Engineer: The target is the DUF1488 domain-containing protein from Chitinolyticbacter meiyuanensis.

Target sequence: MNAPIRFALGCSFDFDRNGVAFYATHNGEEILCLVSEEALQEHFGADGGAQAFIDAFEFHRIEIERVAEKRIRNGDQEPIMLVSRDF

Starting nanobody, numbered sequentially along the chain: QVQLVESGGGLVQAGGSLRLSCAASGYISSNTLMGWFRQAPGKEREGVAAMPWDTGTTLYADSVKGRFTISRDKGKNTVYLQMDSLKPEDTATYYCAAFLRSGSIFVYKQWGQGTQVTVSS

Folding the sequences together gives this model.
């Protein structure tokens, strides 16, 4: 029931969705997560190009993954989209 | 491989200032993100400030914006955290970190041993 959620170490900037994409694994299934550039700018201080957003994601990874985990356990639909209001 | 040694922590009254230093021994590549993290007892470690070793955007936690400033001196292989207008909630062990990037992946993270900052009310 409360199987562990694990997050992959990598991430990438998704130019189509304008955010940093990252993956979780839960119950043997890979789950796409994304934190919007707007959230990264507003709450995590990112400014600049894709590398700045990736740096902000990694710097705040623990908090971002915690929020994503809550959304995954809530059964929310993929992709798990984290926006400013989620922080 | 780099070794990181923090210094500059201590006891300070609320409203005071401290400057933390992080001396690196060894080469810091241009693909390194340097940062300060902190951890108070019973809490998760949190990011405080970060900057790319080369050029790029500095990052700050919202709780420290306008009060803390990260900087570095490449000649001294050292990163600094100037902490002004300190509050009791800033009390924590502060860690320097070097996150080596390879594209969008951080291939390793090196941590210092930490320096204690205690802010009395």

Analyst: Every effect described here rests on a computed assessment of a predicted structure, so neither structures nor outcomes are measured.

Engineer: What happens with T58A in the binder's CDR2 together with F106Y in CDR3?

Analyst: Predicted affinity is lower. One substitution removes a hydroxyl and a methyl, and the other adds a hydroxyl to a ring. Neither design has a reliable placement on the target, and the two effects cannot be separated.

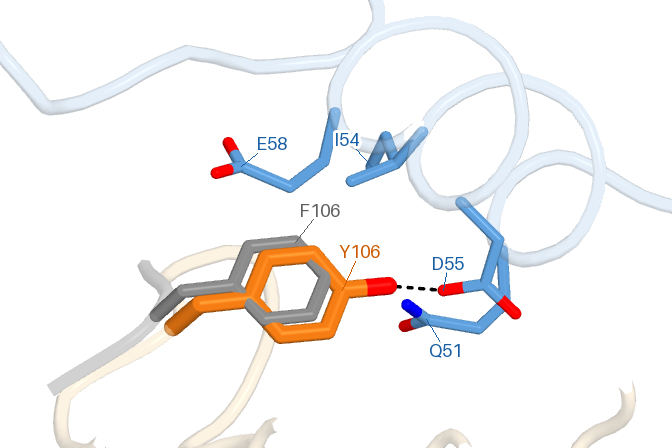
Binder F106Y near target Q51, I54, D55 and E58, with the old side chain gray, the new one orange and target residues blue. Throughout, dashed lines are the polar contacts of just the one model drawn; the text counts only contacts that most of the models share.

Engineer: How does P52H in CDR2 fare?

Analyst: It is a poorer predicted binder than the parent sequence, which is still the starting design. Histidine is bulkier than proline and frees the backbone, but with docking uncertain for both, no contact explains the loss.

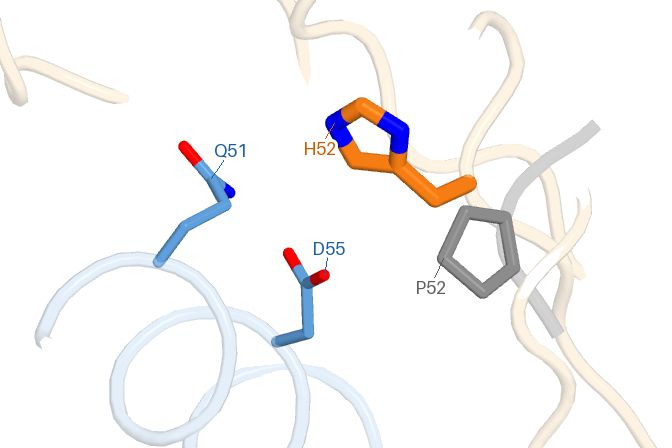
Binder P52H with target Q51 and D55.

Engineer: And V107T in CDR3?

Analyst: Predicted affinity is essentially unchanged. Threonine keeps valine's branched shape while replacing a methyl with a hydroxyl. The binding orientation remains unresolved, and valine stays.

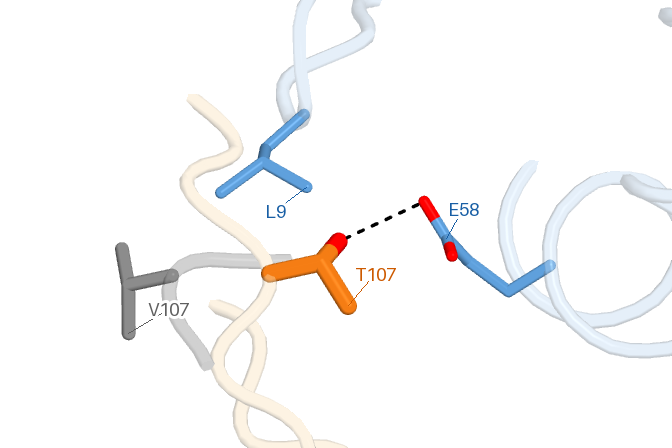
Binder V107T with target L9 and E58, the old binder overlaid on the new pose.

Engineer: What about L33R in CDR1?

Analyst: That makes a poorer predicted binder. A compact hydrophobic side chain becomes long and positively charged, though neither model is certain enough to show what it meets.

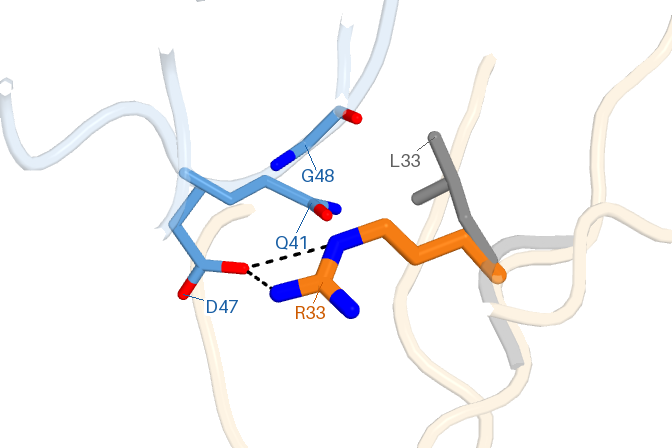
Binder L33R with target Q41, D47 and G48, the old binder overlaid on the new pose.

Engineer: What does G103I do in CDR3?

Analyst: It lowers predicted affinity. Isoleucine adds bulk and restricts a backbone that glycine leaves flexible. That might disturb the loop, but there are no dependable contacts to check the idea against.

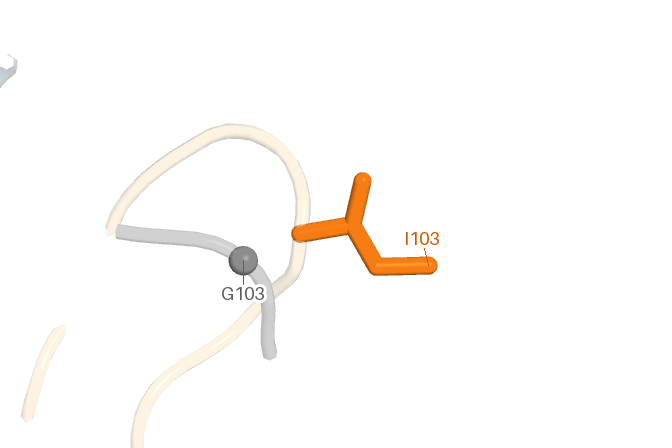
Binder G103I, with no target residue close enough to be drawn.

Engineer: Back in CDR1, how does L33I compare?

Analyst: This variant is also a poorer predicted binder. Isoleucine is as large and hydrophobic as leucine but branches nearer the backbone, so shape may matter here. The complex is still too uncertain to say how.

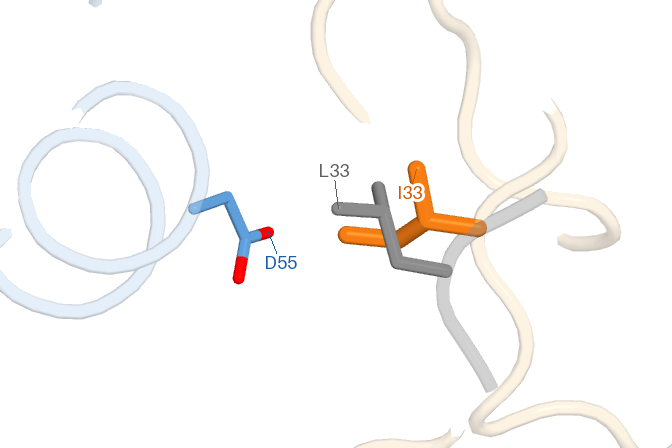
Binder L33I with target D55.

Engineer: What comes of R101Y in CDR3?

Analyst: Predicted affinity stays about level. Trading a positive charge for an aromatic ring does not settle where the nanobody sits, and arginine is kept.

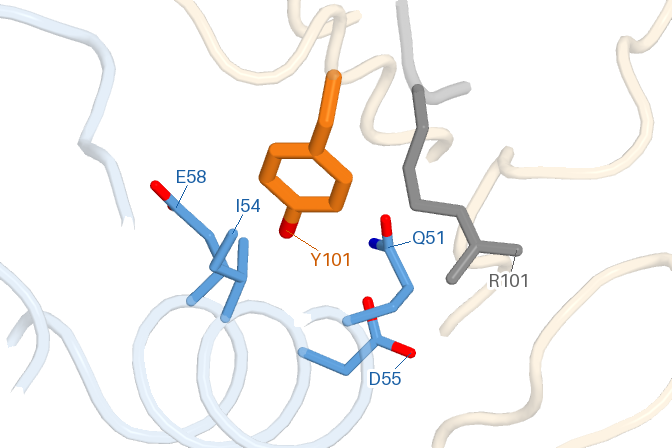
Binder R101Y with target Q51, I54, D55 and E58.

Engineer: And K109H, toward the end of CDR3?

Analyst: It is a better predicted binder and becomes the parent sequence. With lysine there is no trustworthy arrangement of the complex. With histidine one emerges, and the ring rests against L9 in a target loop. A compact, mostly neutral ring plausibly suits that hydrophobic side chain better than a flexible, charged lysine does.

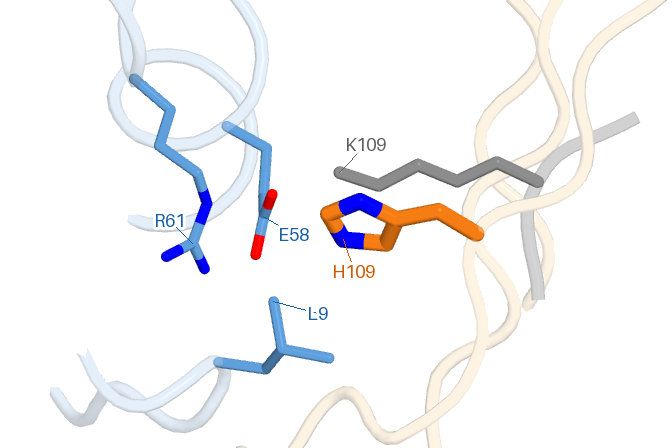
Binder K109H with target L9, E58 and R61.

Engineer: On that background, what is the effect of F99L in CDR3?

Analyst: Predicted affinity drops. The binder's F99 only grazes E58 on a target helix, yet with leucine the docking becomes uncertain again. So light a contact hardly explains this. The aromatic ring may also support the shape of CDR3.

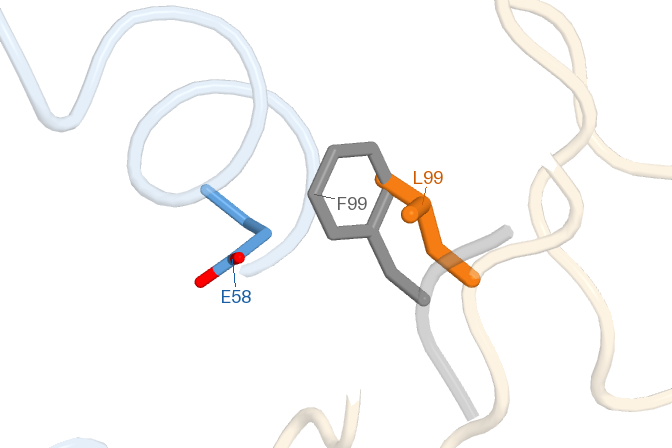
Binder F99L with target E58.

Engineer: How about G103D in the same loop?

Analyst: There is no appreciable change in predicted affinity, so glycine stays. It brushes target Q51, while aspartate makes no consistent contact. That touch seems dispensable, and since aspartate is tolerated, the earlier loss with isoleucine probably reflects more than simply giving up glycine.

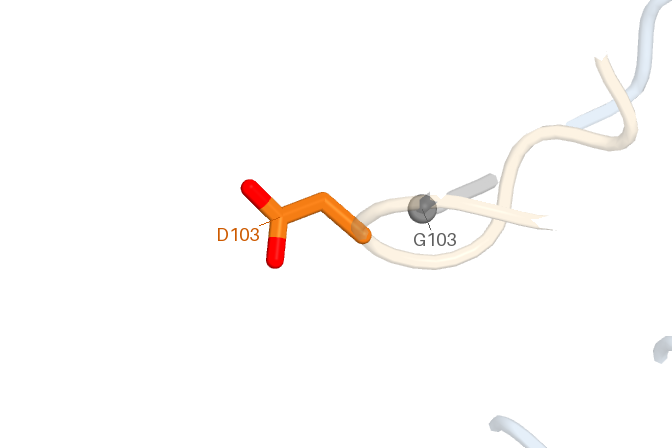
Binder G103D, with no target residue near enough to be shown.

Engineer: What happens with L59G in CDR2?

Analyst: The variant is a far poorer predicted binder. The binder's leucine lies against D55 and F59 on the target helix, and without it the complex has no well-defined arrangement. Glycine offers no side chain to cover the target's phenylalanine, so a hydrophobic anchor is probably lost.

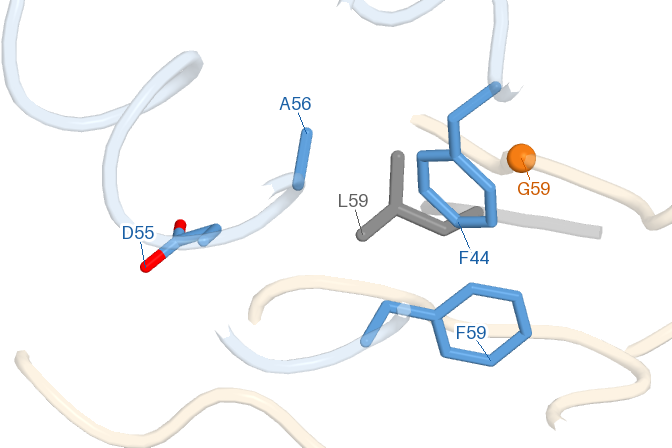
Binder L59G with target F44, D55, A56 and F59.

Engineer: And P52I, also in CDR2?

Analyst: Predicted affinity falls sharply. Proline makes only glancing contact with target D55, and isoleucine leaves the nanobody without a reliable placement. A bulkier hydrophobic group may fit badly beside a carboxylate that it cannot hydrogen bond to.

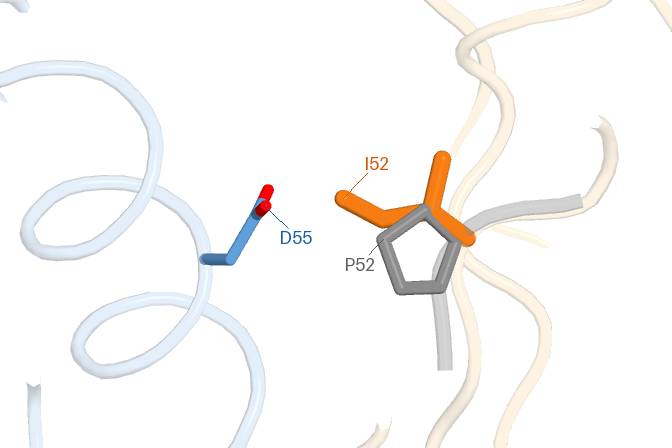
Binder P52I with target D55.

Engineer: What about P52N in CDR2 combined with I105W in CDR3?

Analyst: Predicted affinity is much higher, and both substitutions enter the parent sequence. Asparagine turns proline's faint contact with target D55 into a hydrogen bond, as suits a small donor beside an acid. At binder position 105, isoleucine just reaches target G10 and C11, whereas tryptophan spreads over those loop residues and the strand residues S12, A21 and Y23. Its broad ring seems well matched to a patch of mostly small side chains.

Elsewhere, binder N31 gains contact with target Q51, binder R101 moves from Q51 to I54, and binder F106 leaves target E58. Either substitution, or both, could account for the gain.

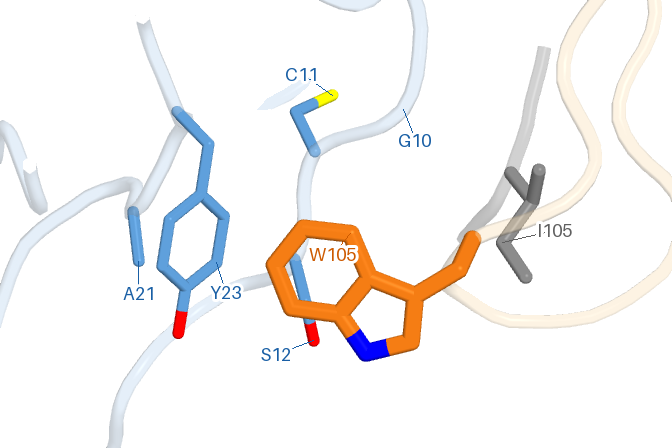
Binder I105W with target G10, C11, S12, A21 and Y23.

Engineer: How does L33I in CDR1 behave in this new parent sequence?

Analyst: It is a much poorer predicted binder. Leucine sits against target D55, and with isoleucine the docking is no longer dependable. The same substitution has now lost ground on two backgrounds, which suggests that the site needs leucine's particular shape and that hydrophobicity alone is not enough.

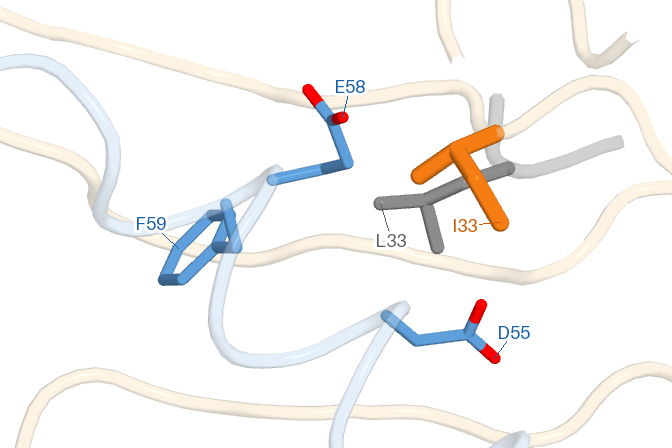
Binder L33I with target D55, E58 and F59.

Engineer: What do N52R in CDR2 and W105H in CDR3 do together?

Analyst: They lower predicted affinity greatly. Arginine replaces asparagine's hydrogen bond to target D55 with a salt bridge and presses against Q51 and D55, while binder N31 loses its contact with Q51. Histidine only skims target C11 and S12, giving up tryptophan's reach to G10, A21 and Y23.

The smaller ring may cover too little surface, and the arginine may crowd its neighbors, but their shares are unknown. A new salt bridge evidently does not guarantee a better prediction.

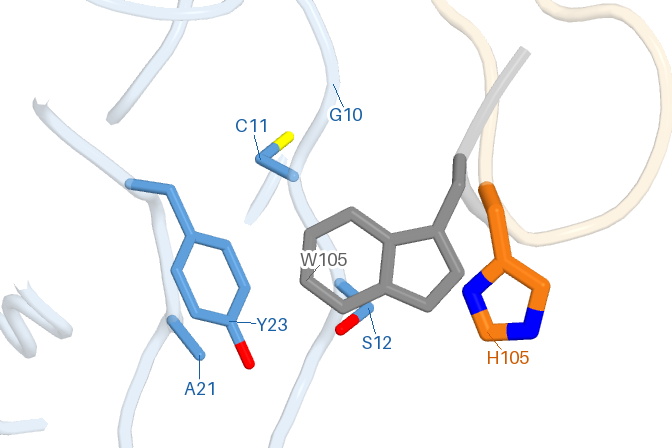
Binder W105H with target G10, C11, S12, A21 and Y23.

Engineer: How does T57K in CDR2 fare?

Analyst: This one is a better predicted binder, and it is carried forward. Threonine has no lasting contact with the target, whereas lysine hydrogen bonds to the backbone of D47 in a target loop. Binder L59 also picks up contact with target G45. Lysine's length probably brings a donor within reach of that loop, extending the interface. The modelled bond is to the main chain, so it is not a salt bridge with the aspartate.

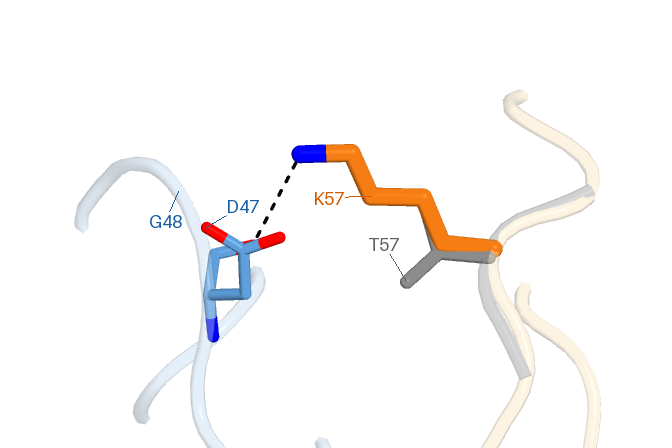
Binder T57K with target D47 and G48.

Engineer: What about S104G in CDR3?

Analyst: Predicted affinity is much the same, and serine remains. It lightly touches target C11 and S12, while glycine keeps only a slight contact with C11. The serine side chain appears to contribute little.

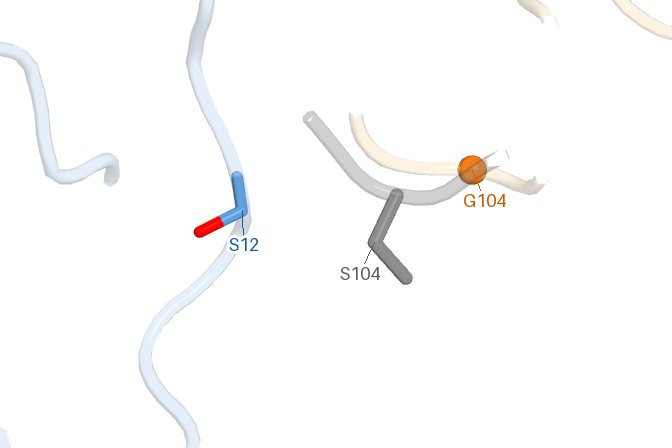
Binder S104G with target S12.

Engineer: And V107L, further along CDR3?

Analyst: The result is a poorer predicted binder. Valine nestles against target L9 and G10. Leucine keeps L9 but exchanges G10 for E58, bringing a longer hydrophobic side chain up to an acid. Given the earlier neutral result for threonine, albeit in an uncertain complex, a short, branched side chain seems to fit best.

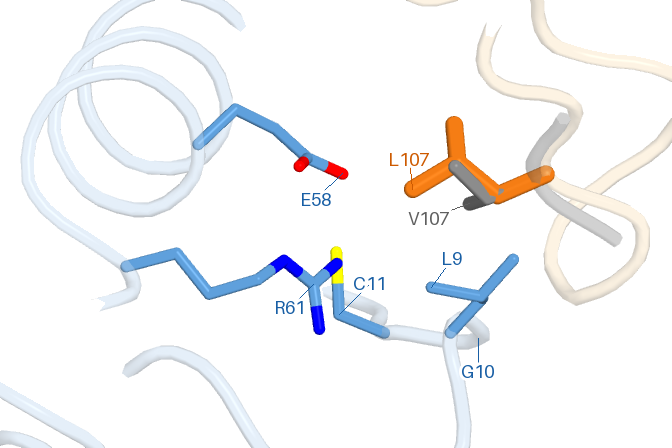
Binder V107L with target L9, G10, C11, E58 and R61.

Engineer: What is the effect of R101W in CDR3?

Analyst: Predicted affinity is lower. Arginine hydrogen bonds to the backbone of target C11 and lies along I54. Tryptophan contacts both residues but loses the bond, and a new backbone hydrogen bond between binder N31 and target Q51 does not make up the difference. Arginine's reach and donor groups probably matter in this arrangement. Tyrosine was neutral here, but that was before the complex had a defined orientation.

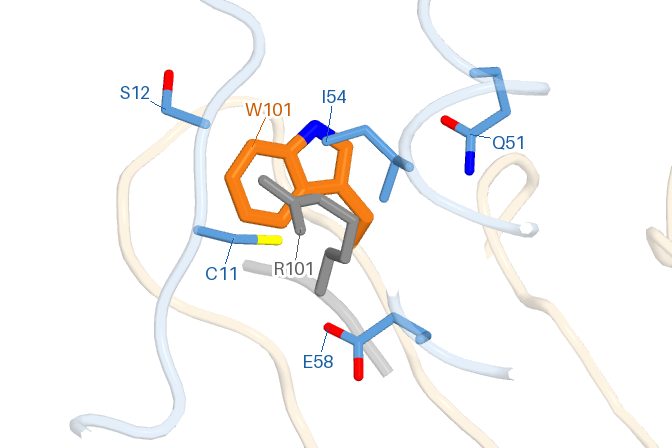
Binder R101W with target C11, S12, Q51, I54 and E58.

Engineer: Which design comes out best overall?

Analyst: The one carrying P52N, T57K, I105W and K109H. It is a far better predicted binder than the starting nanobody, with moderate confidence in its modelled interface.

Its sequence is: QVQLVESGGGLVQAGGSLRLSCAASGYISSNTLMGWFRQAPGKEREGVAAMNWDTGKTLYADSVKGRFTISRDKGKNTVYLQMDSLKPEDTATYYCAAFLRSGSWFVYHQWGQGTQVTVSS

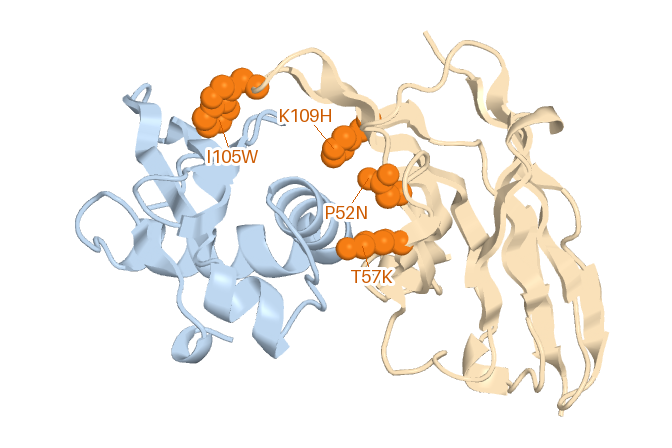
The whole final complex, with the target pale blue, the binder pale orange and side chains that differ from the start as orange spheres.

Engineer: So what does this target want from a binder?

Analyst: The predictions favor covering both the helical face around target D55, E58 and F59 and the neighboring loop and strand surface from L9 to S12, with A21 and Y23.

On the helical side, they favor leucine at binder positions 33 and 59, both against target D55, with the latter also covering G45, A56 and F59. Binder F99 rests on target E58, a small donor such as N52 bonds to D55, and the long K57 reaches the backbone of D47. The binder's framework contributes too, though no variant probes it: F37 and A50 meet target F59, while E44 contacts I62 and forms a salt bridge with R66.

On the loop side, they favor a broad aromatic at binder position 105, although the evidence for W105 and N52 comes only from paired substitutions. Binder R101 links the target's C11 backbone to I54, and a short V107 fits against L9 and G10. Binder H109 sits against target L9 and R61 and hydrogen bonds to E58 in the final model. Binder positions 103 and 104 look less demanding, accepting aspartate and glycine respectively.

The predictions argue against stripping the binder's side chain at 59, replacing F99 with leucine, or using isoleucine or arginine at 33. They also disfavor bulky residues at 52, isoleucine at 103, leucine at 107, and giving up the backbone hydrogen bond at 101 for a larger ring.